Designing a minibinder against a Bradyrhizobium DUF7662 domain-containing protein

The binder covered a surface of the Bradyrhizobium DUF7662 domain-containing protein made up of a basic loop near the amino terminus, a stretch of loops and helix, and a strand bearing exposed hydrophobic side chains. Every structure and outcome described here was computed, and none came from a measurement.

Target sequence: MSFRKSIYEPLHQRLLSARGQIVRLTFTEMDEILGRKLPASAHKFTAWWSNESFMKAGHTQAWAWMNAGFRAHASIKNHAVEFRRA

Starting binder, 94 residues: MEEELKKKVKELKEEIEELLEGEDGAEIEVLVLKEGSKYALDVFAFTFEGDAFEEIKEFEGEAKSLEELIEVLEKGKEIIKKGVKKYLEEKEEQ

Here is the predicted structure of the unmutated complex.
């Protein structure tokens, strides 16, 4: 049986394995976890990090942290994100 | 114009999924973001071979209006389709 996955599955797994209430990651660490660079929109749109999208199809980045029980709190200025348990 | 965009996103997804119909583990993700007057479109076609991730093709675009975004989406759709077709052709040659 094949489970539907996304390019953000490595982040999902990283957050599932986390212990504690906050996971702090730089955007570079995000790239390392994902095995690819974050899209340009992640560096330009705060909406990329929120639980709101204008439209979507498939499992987007928000799926990865929400289904691991987290919300993202990103600082594009500081090139970093905090994932906090919801 | 939003309804036209929704239709175009659905068409993009369906057209790519049709090309990938025989490929186990192949997926497409489409994301549209809006922040103020600007928009982003991210499209990723990929596959998992077991647990191994493989990117087939990606497209990233930006727009300053819904009208421009629809144009970007149509361009992105064609780029993704070409990439998927190339991927399938190379796979068959192996």
């Amino acid at each position: 049986m094949s489970f539907r996955k996304s390019i953000y599955e490595p982040l999902h797994q990283r957050l599932l394995s986390a212990r504690g209430q906050i996971v702090r990651l730089t955007f570079t660490e995000m790239d390392e976890i994902l095995g690819r660079k974050l899209p340009a929109s992640a560096h330009k749109f705060t909406a990329w990090w929120s639980n709101e999208s204008f439209m979507k199809a498939g499992h987007t980045q928000a799926w990865a942290w929400m289904n691991a029980g987290f919300r993202a709190h990103a600082s594009i200025k500081n090139h970093a994100v905090e994932f906090r348990r919801a | 114009m939003e309804e036209e965009l929704k239709k175009k996103v659905k068409e993009l997804k369906e057209e790519i999924e049709e090309l990938l119909e025989g490929e186990d583990g192949a997926e497409i993700e489409v994301l549209v973001l809006k922040e103020g007057s600007k928009y982003a479109l991210d499209v990723f076609a990929f596959t998992f071979e077991g647990d191994a991730f493989e990117e087939i093709k990606e497209f990233e675009g930006e727009a300053k209006s819904l009208e421009e975004l629809i144009e970007v989406l149509e361009k992105g759709k064609e780029i993704i389709k070409k990439g998927v077709k190339k991927y399938l052709e190379e796979k068959e040659e192996q």

The binder's first strand paired with the target strand running from Phe54 to Ala57, which also met the binder's first helix. The binder's second and third strands laid aromatic rings against target Ile7 and offered glutamates to target Arg36 and Lys44. Each round mutated the running best, initially this design.

Round 1 changed glutamate 29 to glycine and valine 30 to arginine, both in the first strand, and the model found binding far less likely. Glu29 had hydrogen-bonded to target Ser6 and the Ile7 backbone, while Val30 had paired with target Ala57. The variant could not be placed reliably. Flexible glycine or bulky, charged arginine might have upset the strand.

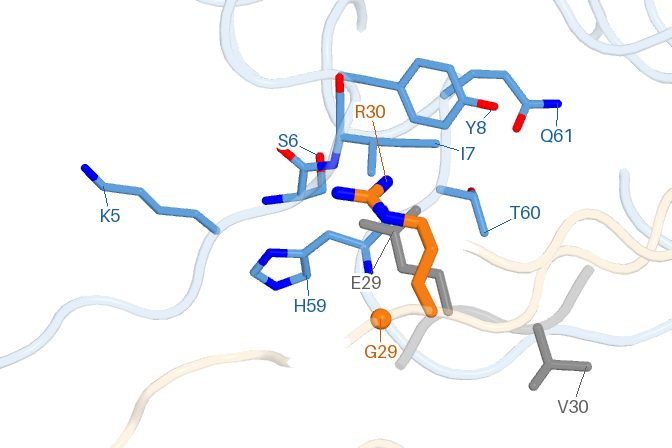
Glutamate 29 to glycine and valine 30 to arginine, overlaid on the earlier pose near target Ser6, Ile7 and His59, with old side chains gray, new ones orange and target residues blue. In every panel, a dashed line is a polar contact in that particular model; only those that persist from model to model count as bonds in the text.

Round 2 changed leucine 5 to glutamine in the first helix, leaving binding about as likely, by the model. Leu5 had rested against target Phe54 and Met55, whereas polar glutamine found no lasting partner. New contacts elsewhere, including those of binder Glu29 with target Thr60, may have compensated.

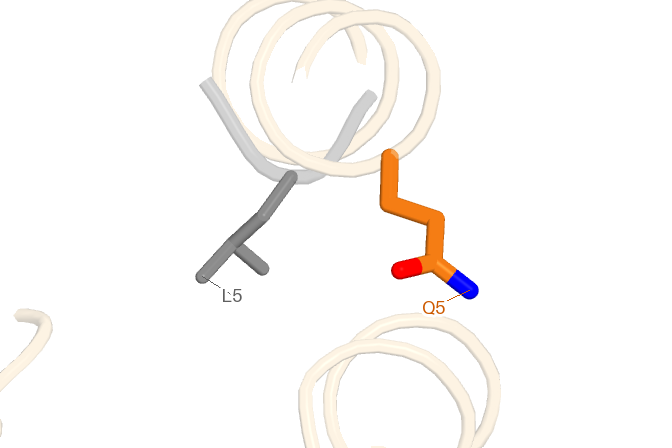
Leucine 5 to glutamine, with the old binder overlaid on the new pose and no target residue near enough to draw.

Round 3 combined valine 32 to lysine with phenylalanine 46 to leucine, giving a design far less likely to bind, by the model. First-strand Val32 had made backbone hydrogen bonds and packing contacts with target Phe54 and Met55; second-strand Phe46 had covered target Lys5, Ser6 and Ile7. No dependable complex emerged, and this round could not separate the added charge from the lost ring.

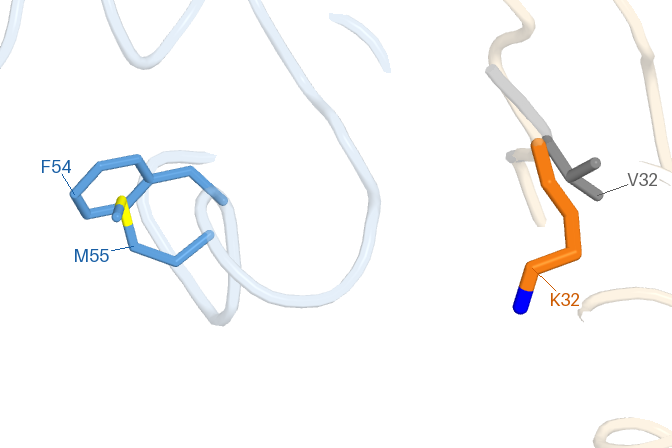
Valine 32 to lysine, beside target Phe54 and Met55.

In round 4, glycine 50 to aspartate made little difference to the modelled likelihood of binding. This loop glycine had only grazed target Lys5, and aspartate, despite its complementary charge, formed no persistent contact.

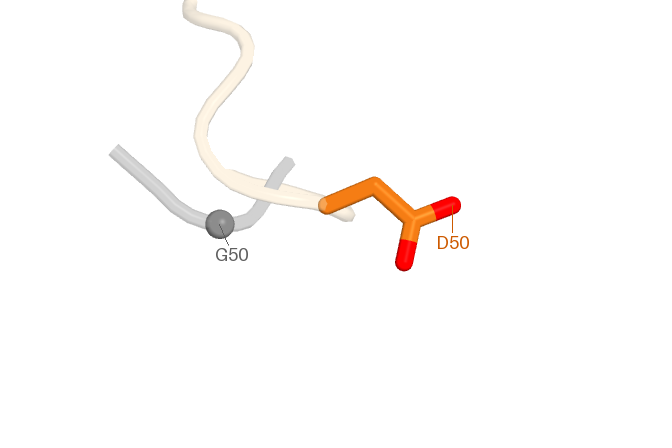
Glycine 50 to aspartate, with no target residue near enough to draw.

Round 5 paired leucine 5 to glutamine with glutamate 62 to glycine, and by the model the design was less likely to bind. Position 5 again let go of target Phe54 and Met55, and third-strand position 62 lost its salt bridge to target Lys44. Since Gln5 alone had been tolerated, the cost probably came from Gly62 or the combination.

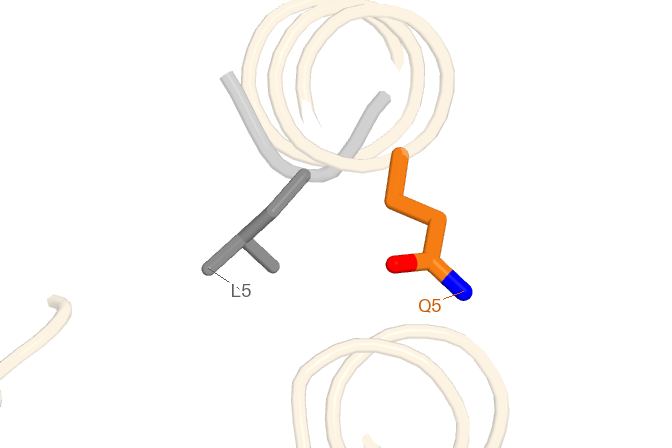
Leucine 5 to glutamine, with the old binder superimposed on the new pose and no target residue within drawing range.

After phenylalanine 48 to glutamine in round 6, predicted binding was about as likely as before. The second-strand ring had touched target Lys5 and Ser6, and glutamine still reached Lys5, suggesting that an aromatic group was dispensable here.

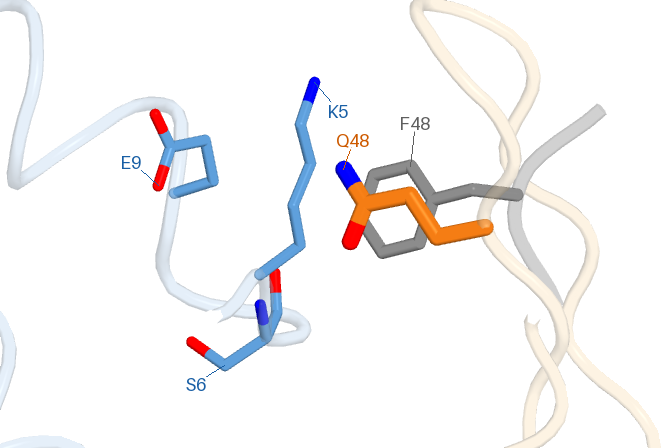
Phenylalanine 48 to glutamine, near target Lys5, Ser6 and Glu9.

Round 7, glycine 25 to leucine, left the modelled chance of binding essentially unchanged. Neither residue engaged the target steadily from this loop. The starting design remained the running best.

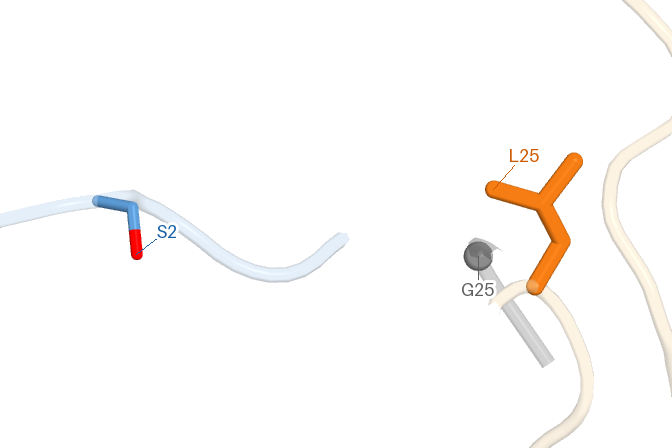
Glycine 25 to leucine, near target Ser2.

Round 8 changed glutamate 29 to leucine, making the design more likely to bind, by the model. Leucine gave up the hydrogen bonds to target Ser6 and Ile7 and nestled among target Ile7, Tyr8, Gly58, His59 and Thr60. Nonpolar packing apparently repaid the polar losses, and Leu29 entered the running best.

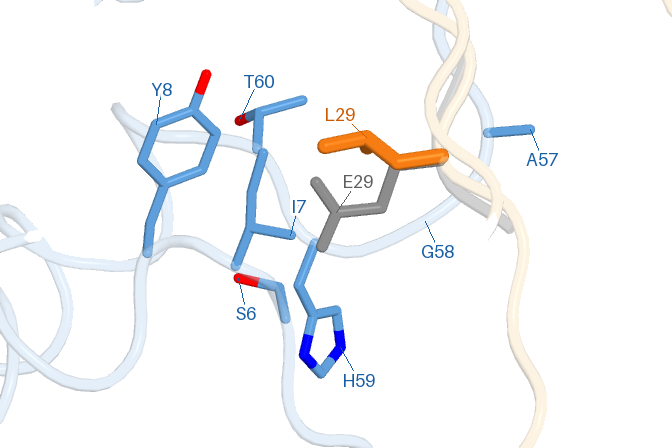
Glutamate 29 to leucine, among target Ser6, Ile7, Tyr8, His59 and Thr60.

With leucine 5 to tyrosine in round 9, the model judged binding less likely. Tyrosine still lay against target Phe54 and Met55, and binder Val9 now reached Met55, but binder Glu2 lost target Phe54 and binder Leu29 lost target His59. The larger side chain may have shifted the fit.

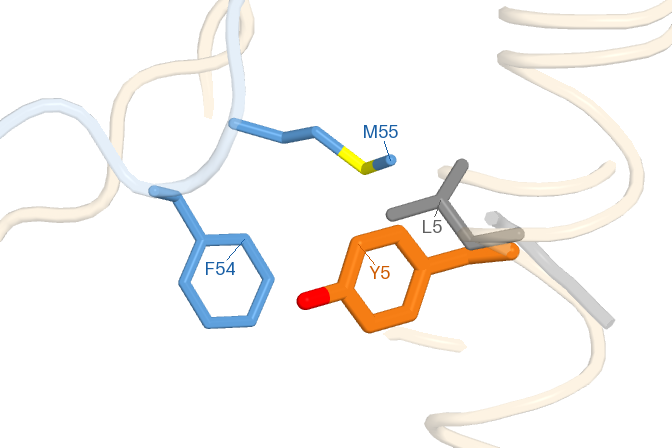
Leucine 5 to tyrosine, beside target Phe54 and Met55.

Round 10 introduced glutamate 35 to tyrosine and phenylalanine 48 to glutamine; binding became far less likely, by the model. First-strand Glu35 had leaned on target Phe45 and hydrogen-bonded to the target's Thr46 side chain and Thr46 and Ala47 backbone. The variant had no trustworthy placement. Because Gln48 had been tolerated in the starting design, suspicion fell on tyrosine, a poor substitute for a carboxylate accepting hydrogen bonds.

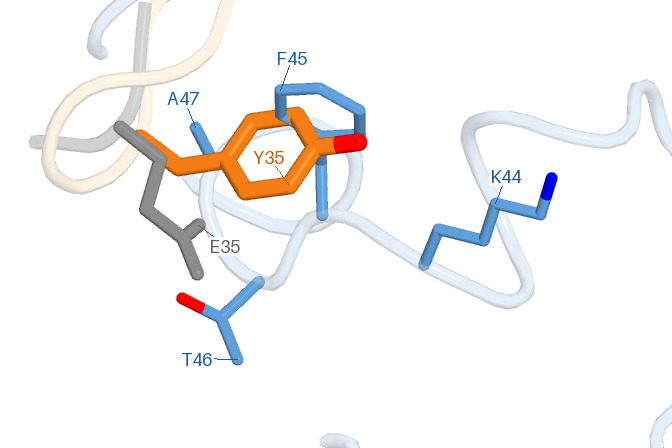
Glutamate 35 to tyrosine, overlaid on the earlier pose near target Phe45, Thr46 and Ala47.

Round 11 changed valine 30 to isoleucine, and the model rated binding more likely. Isoleucine kept the backbone pairing and packing with target Ala57, while binder Asp51 lost its salt bridge to target Lys5. These contacts did not explain the gain, though a larger, still strand-favoring side chain might have fitted more snugly. Ile30 was carried forward with Leu29.

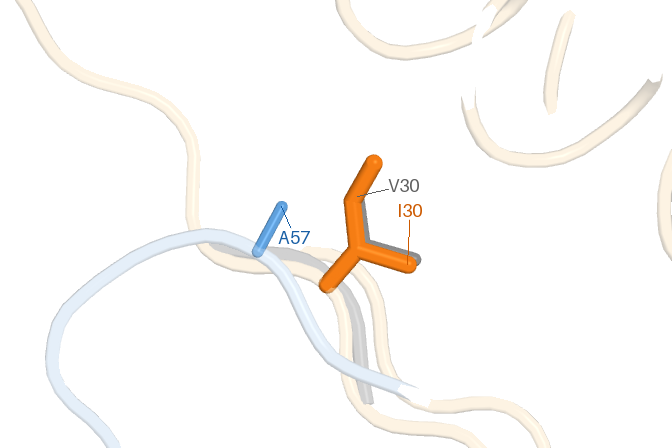
Valine 30 to isoleucine, beside target Ala57.

Round 12 reverted leucine 29 to glutamate, leaving the design less likely to bind, by the model. Hydrogen bonds to target Ser6 and the Ile7 backbone returned at the expense of leucine's broader packing, mirroring round 8. The running best kept Leu29.

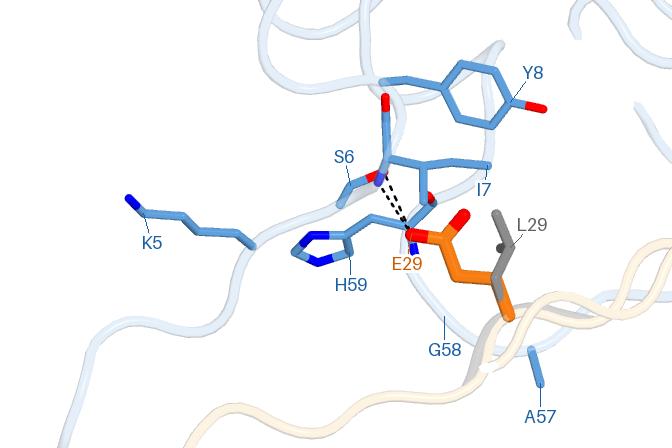
Leucine 29 to glutamate, near target Ser6, Ile7, Tyr8 and His59.

Round 13 combined glutamate 27 to asparagine with leucine 29 to glutamate, and by the model binding was more likely. First-strand Glu27 had formed a salt bridge with target Arg4; asparagine stayed against Arg4 and hydrogen-bonded to the target Lys5 backbone. The backbones of binder Glu21, Glu23 and Ala26 gained hydrogen bonds to Arg4. Glu29 traded much of leucine's packing for hydrogen bonds to target Ser6 and the Ile7 and His59 backbone.

Only Asn27 distinguished this variant from that of round 12, so it made the difference, perhaps by letting the neighboring binder loop settle around target Arg4. Both mutations entered the running best.

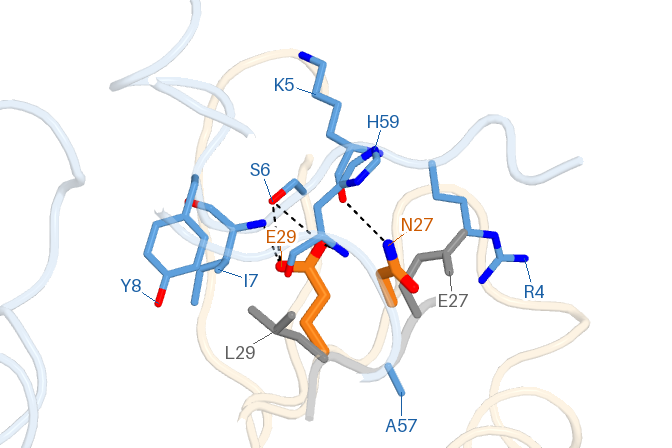
Glutamate 27 to asparagine and leucine 29 to glutamate, near target Arg4, Lys5, Ser6 and His59.

In round 14, lysine 38 to arginine and phenylalanine 46 to histidine, both in the second strand, made predicted binding less likely. Arg38 kept target Phe45 and added a hydrogen bond to the target Lys44 backbone. His46 kept target Ile7 and bonded to the Lys5 backbone but lost Ser6, while binder Glu29 parted from target His59. The new bonds apparently fell short of the losses, though neither mutation was tested alone.

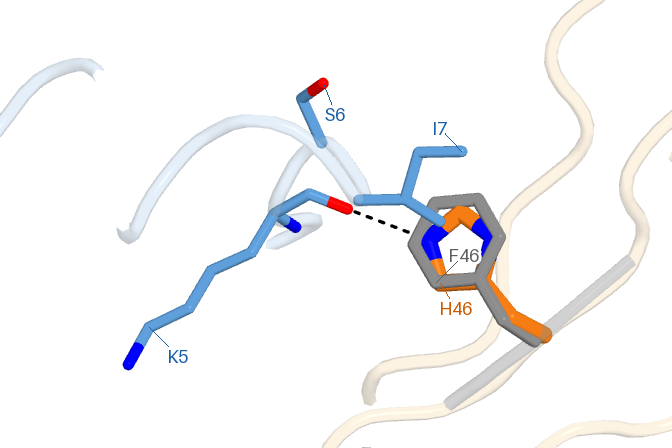
Phenylalanine 46 to histidine, beside target Lys5, Ser6 and Ile7.

Round 15 tried phenylalanine 46 to leucine alone, and the design was far less likely to bind, by the model. Leucine retained target Ile7 but not Ser6. Despite gains elsewhere, binder Glu21 and Glu23 lost their hydrogen bonds to target Arg4, as did binder Glu29 to target His59. The broad phenyl ring seemed to support the surrounding interface, and its removal could have contributed in round 3.

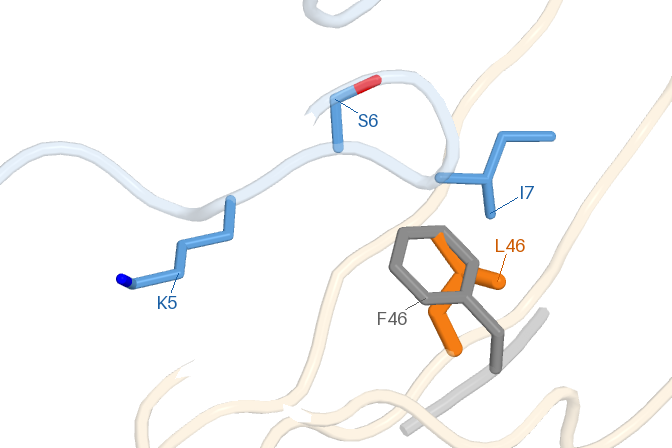
Phenylalanine 46 to leucine, beside target Lys5, Ser6 and Ile7.

Round 16 changed phenylalanine 44 to arginine, and the modelled likelihood of binding fell sharply. The second-strand ring had sat against target Ile7, Arg36 and Pro39. Arginine lost Pro39 and brought positive charge close to Arg36, probably causing repulsion. Binder Asp42 also lost its hydrogen bond to target Ser41.

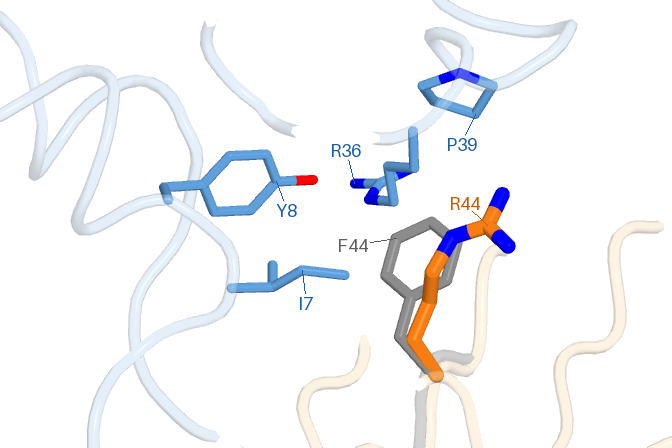
Phenylalanine 44 to arginine, among target Ile7, Tyr8, Arg36 and Pro39.

The best design overall came from round 13 and was far more likely to bind than the start, by the model. It carried glutamate 27 to asparagine and valine 30 to isoleucine, with position 29 back at glutamate.

Final binder: MEEELKKKVKELKEEIEELLEGEDGANIEILVLKEGSKYALDVFAFTFEGDAFEEIKEFEGEAKSLEELIEVLEKGKEIIKKGVKKYLEEKEEQ

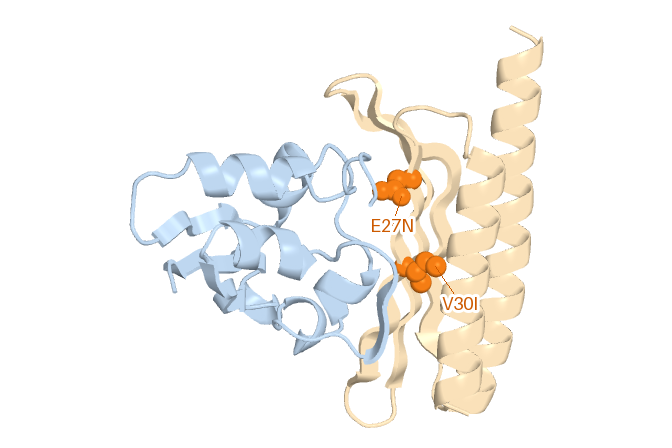
The final complex, with the target pale blue, the binder pale orange and side chains differing from the start as orange spheres.

The predictions favored a binder strand paired with target Phe54 to Ala57, carrying branched hydrophobic residues, Ile30 and Val32. They favored phenylalanines at binder positions 44 and 46 over target Ile7, and asparagine at 27 beside target Arg4 and Lys5. At binder position 29, leucine was preferred alongside Glu27, while glutamate served well with Asn27; Leu29 with Asn27 went untested. Support for binder Val32, Glu35 facing target Thr46, and Glu62 facing target Lys44 rested on contacts and paired mutations. Binder positions 25, 48 and 50 tolerated the single changes tried, and position 5 accepted glutamine better than tyrosine. The predictions argued against positive charge beside target Arg36, smaller replacements for binder Phe46 and, more tentatively, glycine or basic residues in the pairing stretch of the binder's first strand.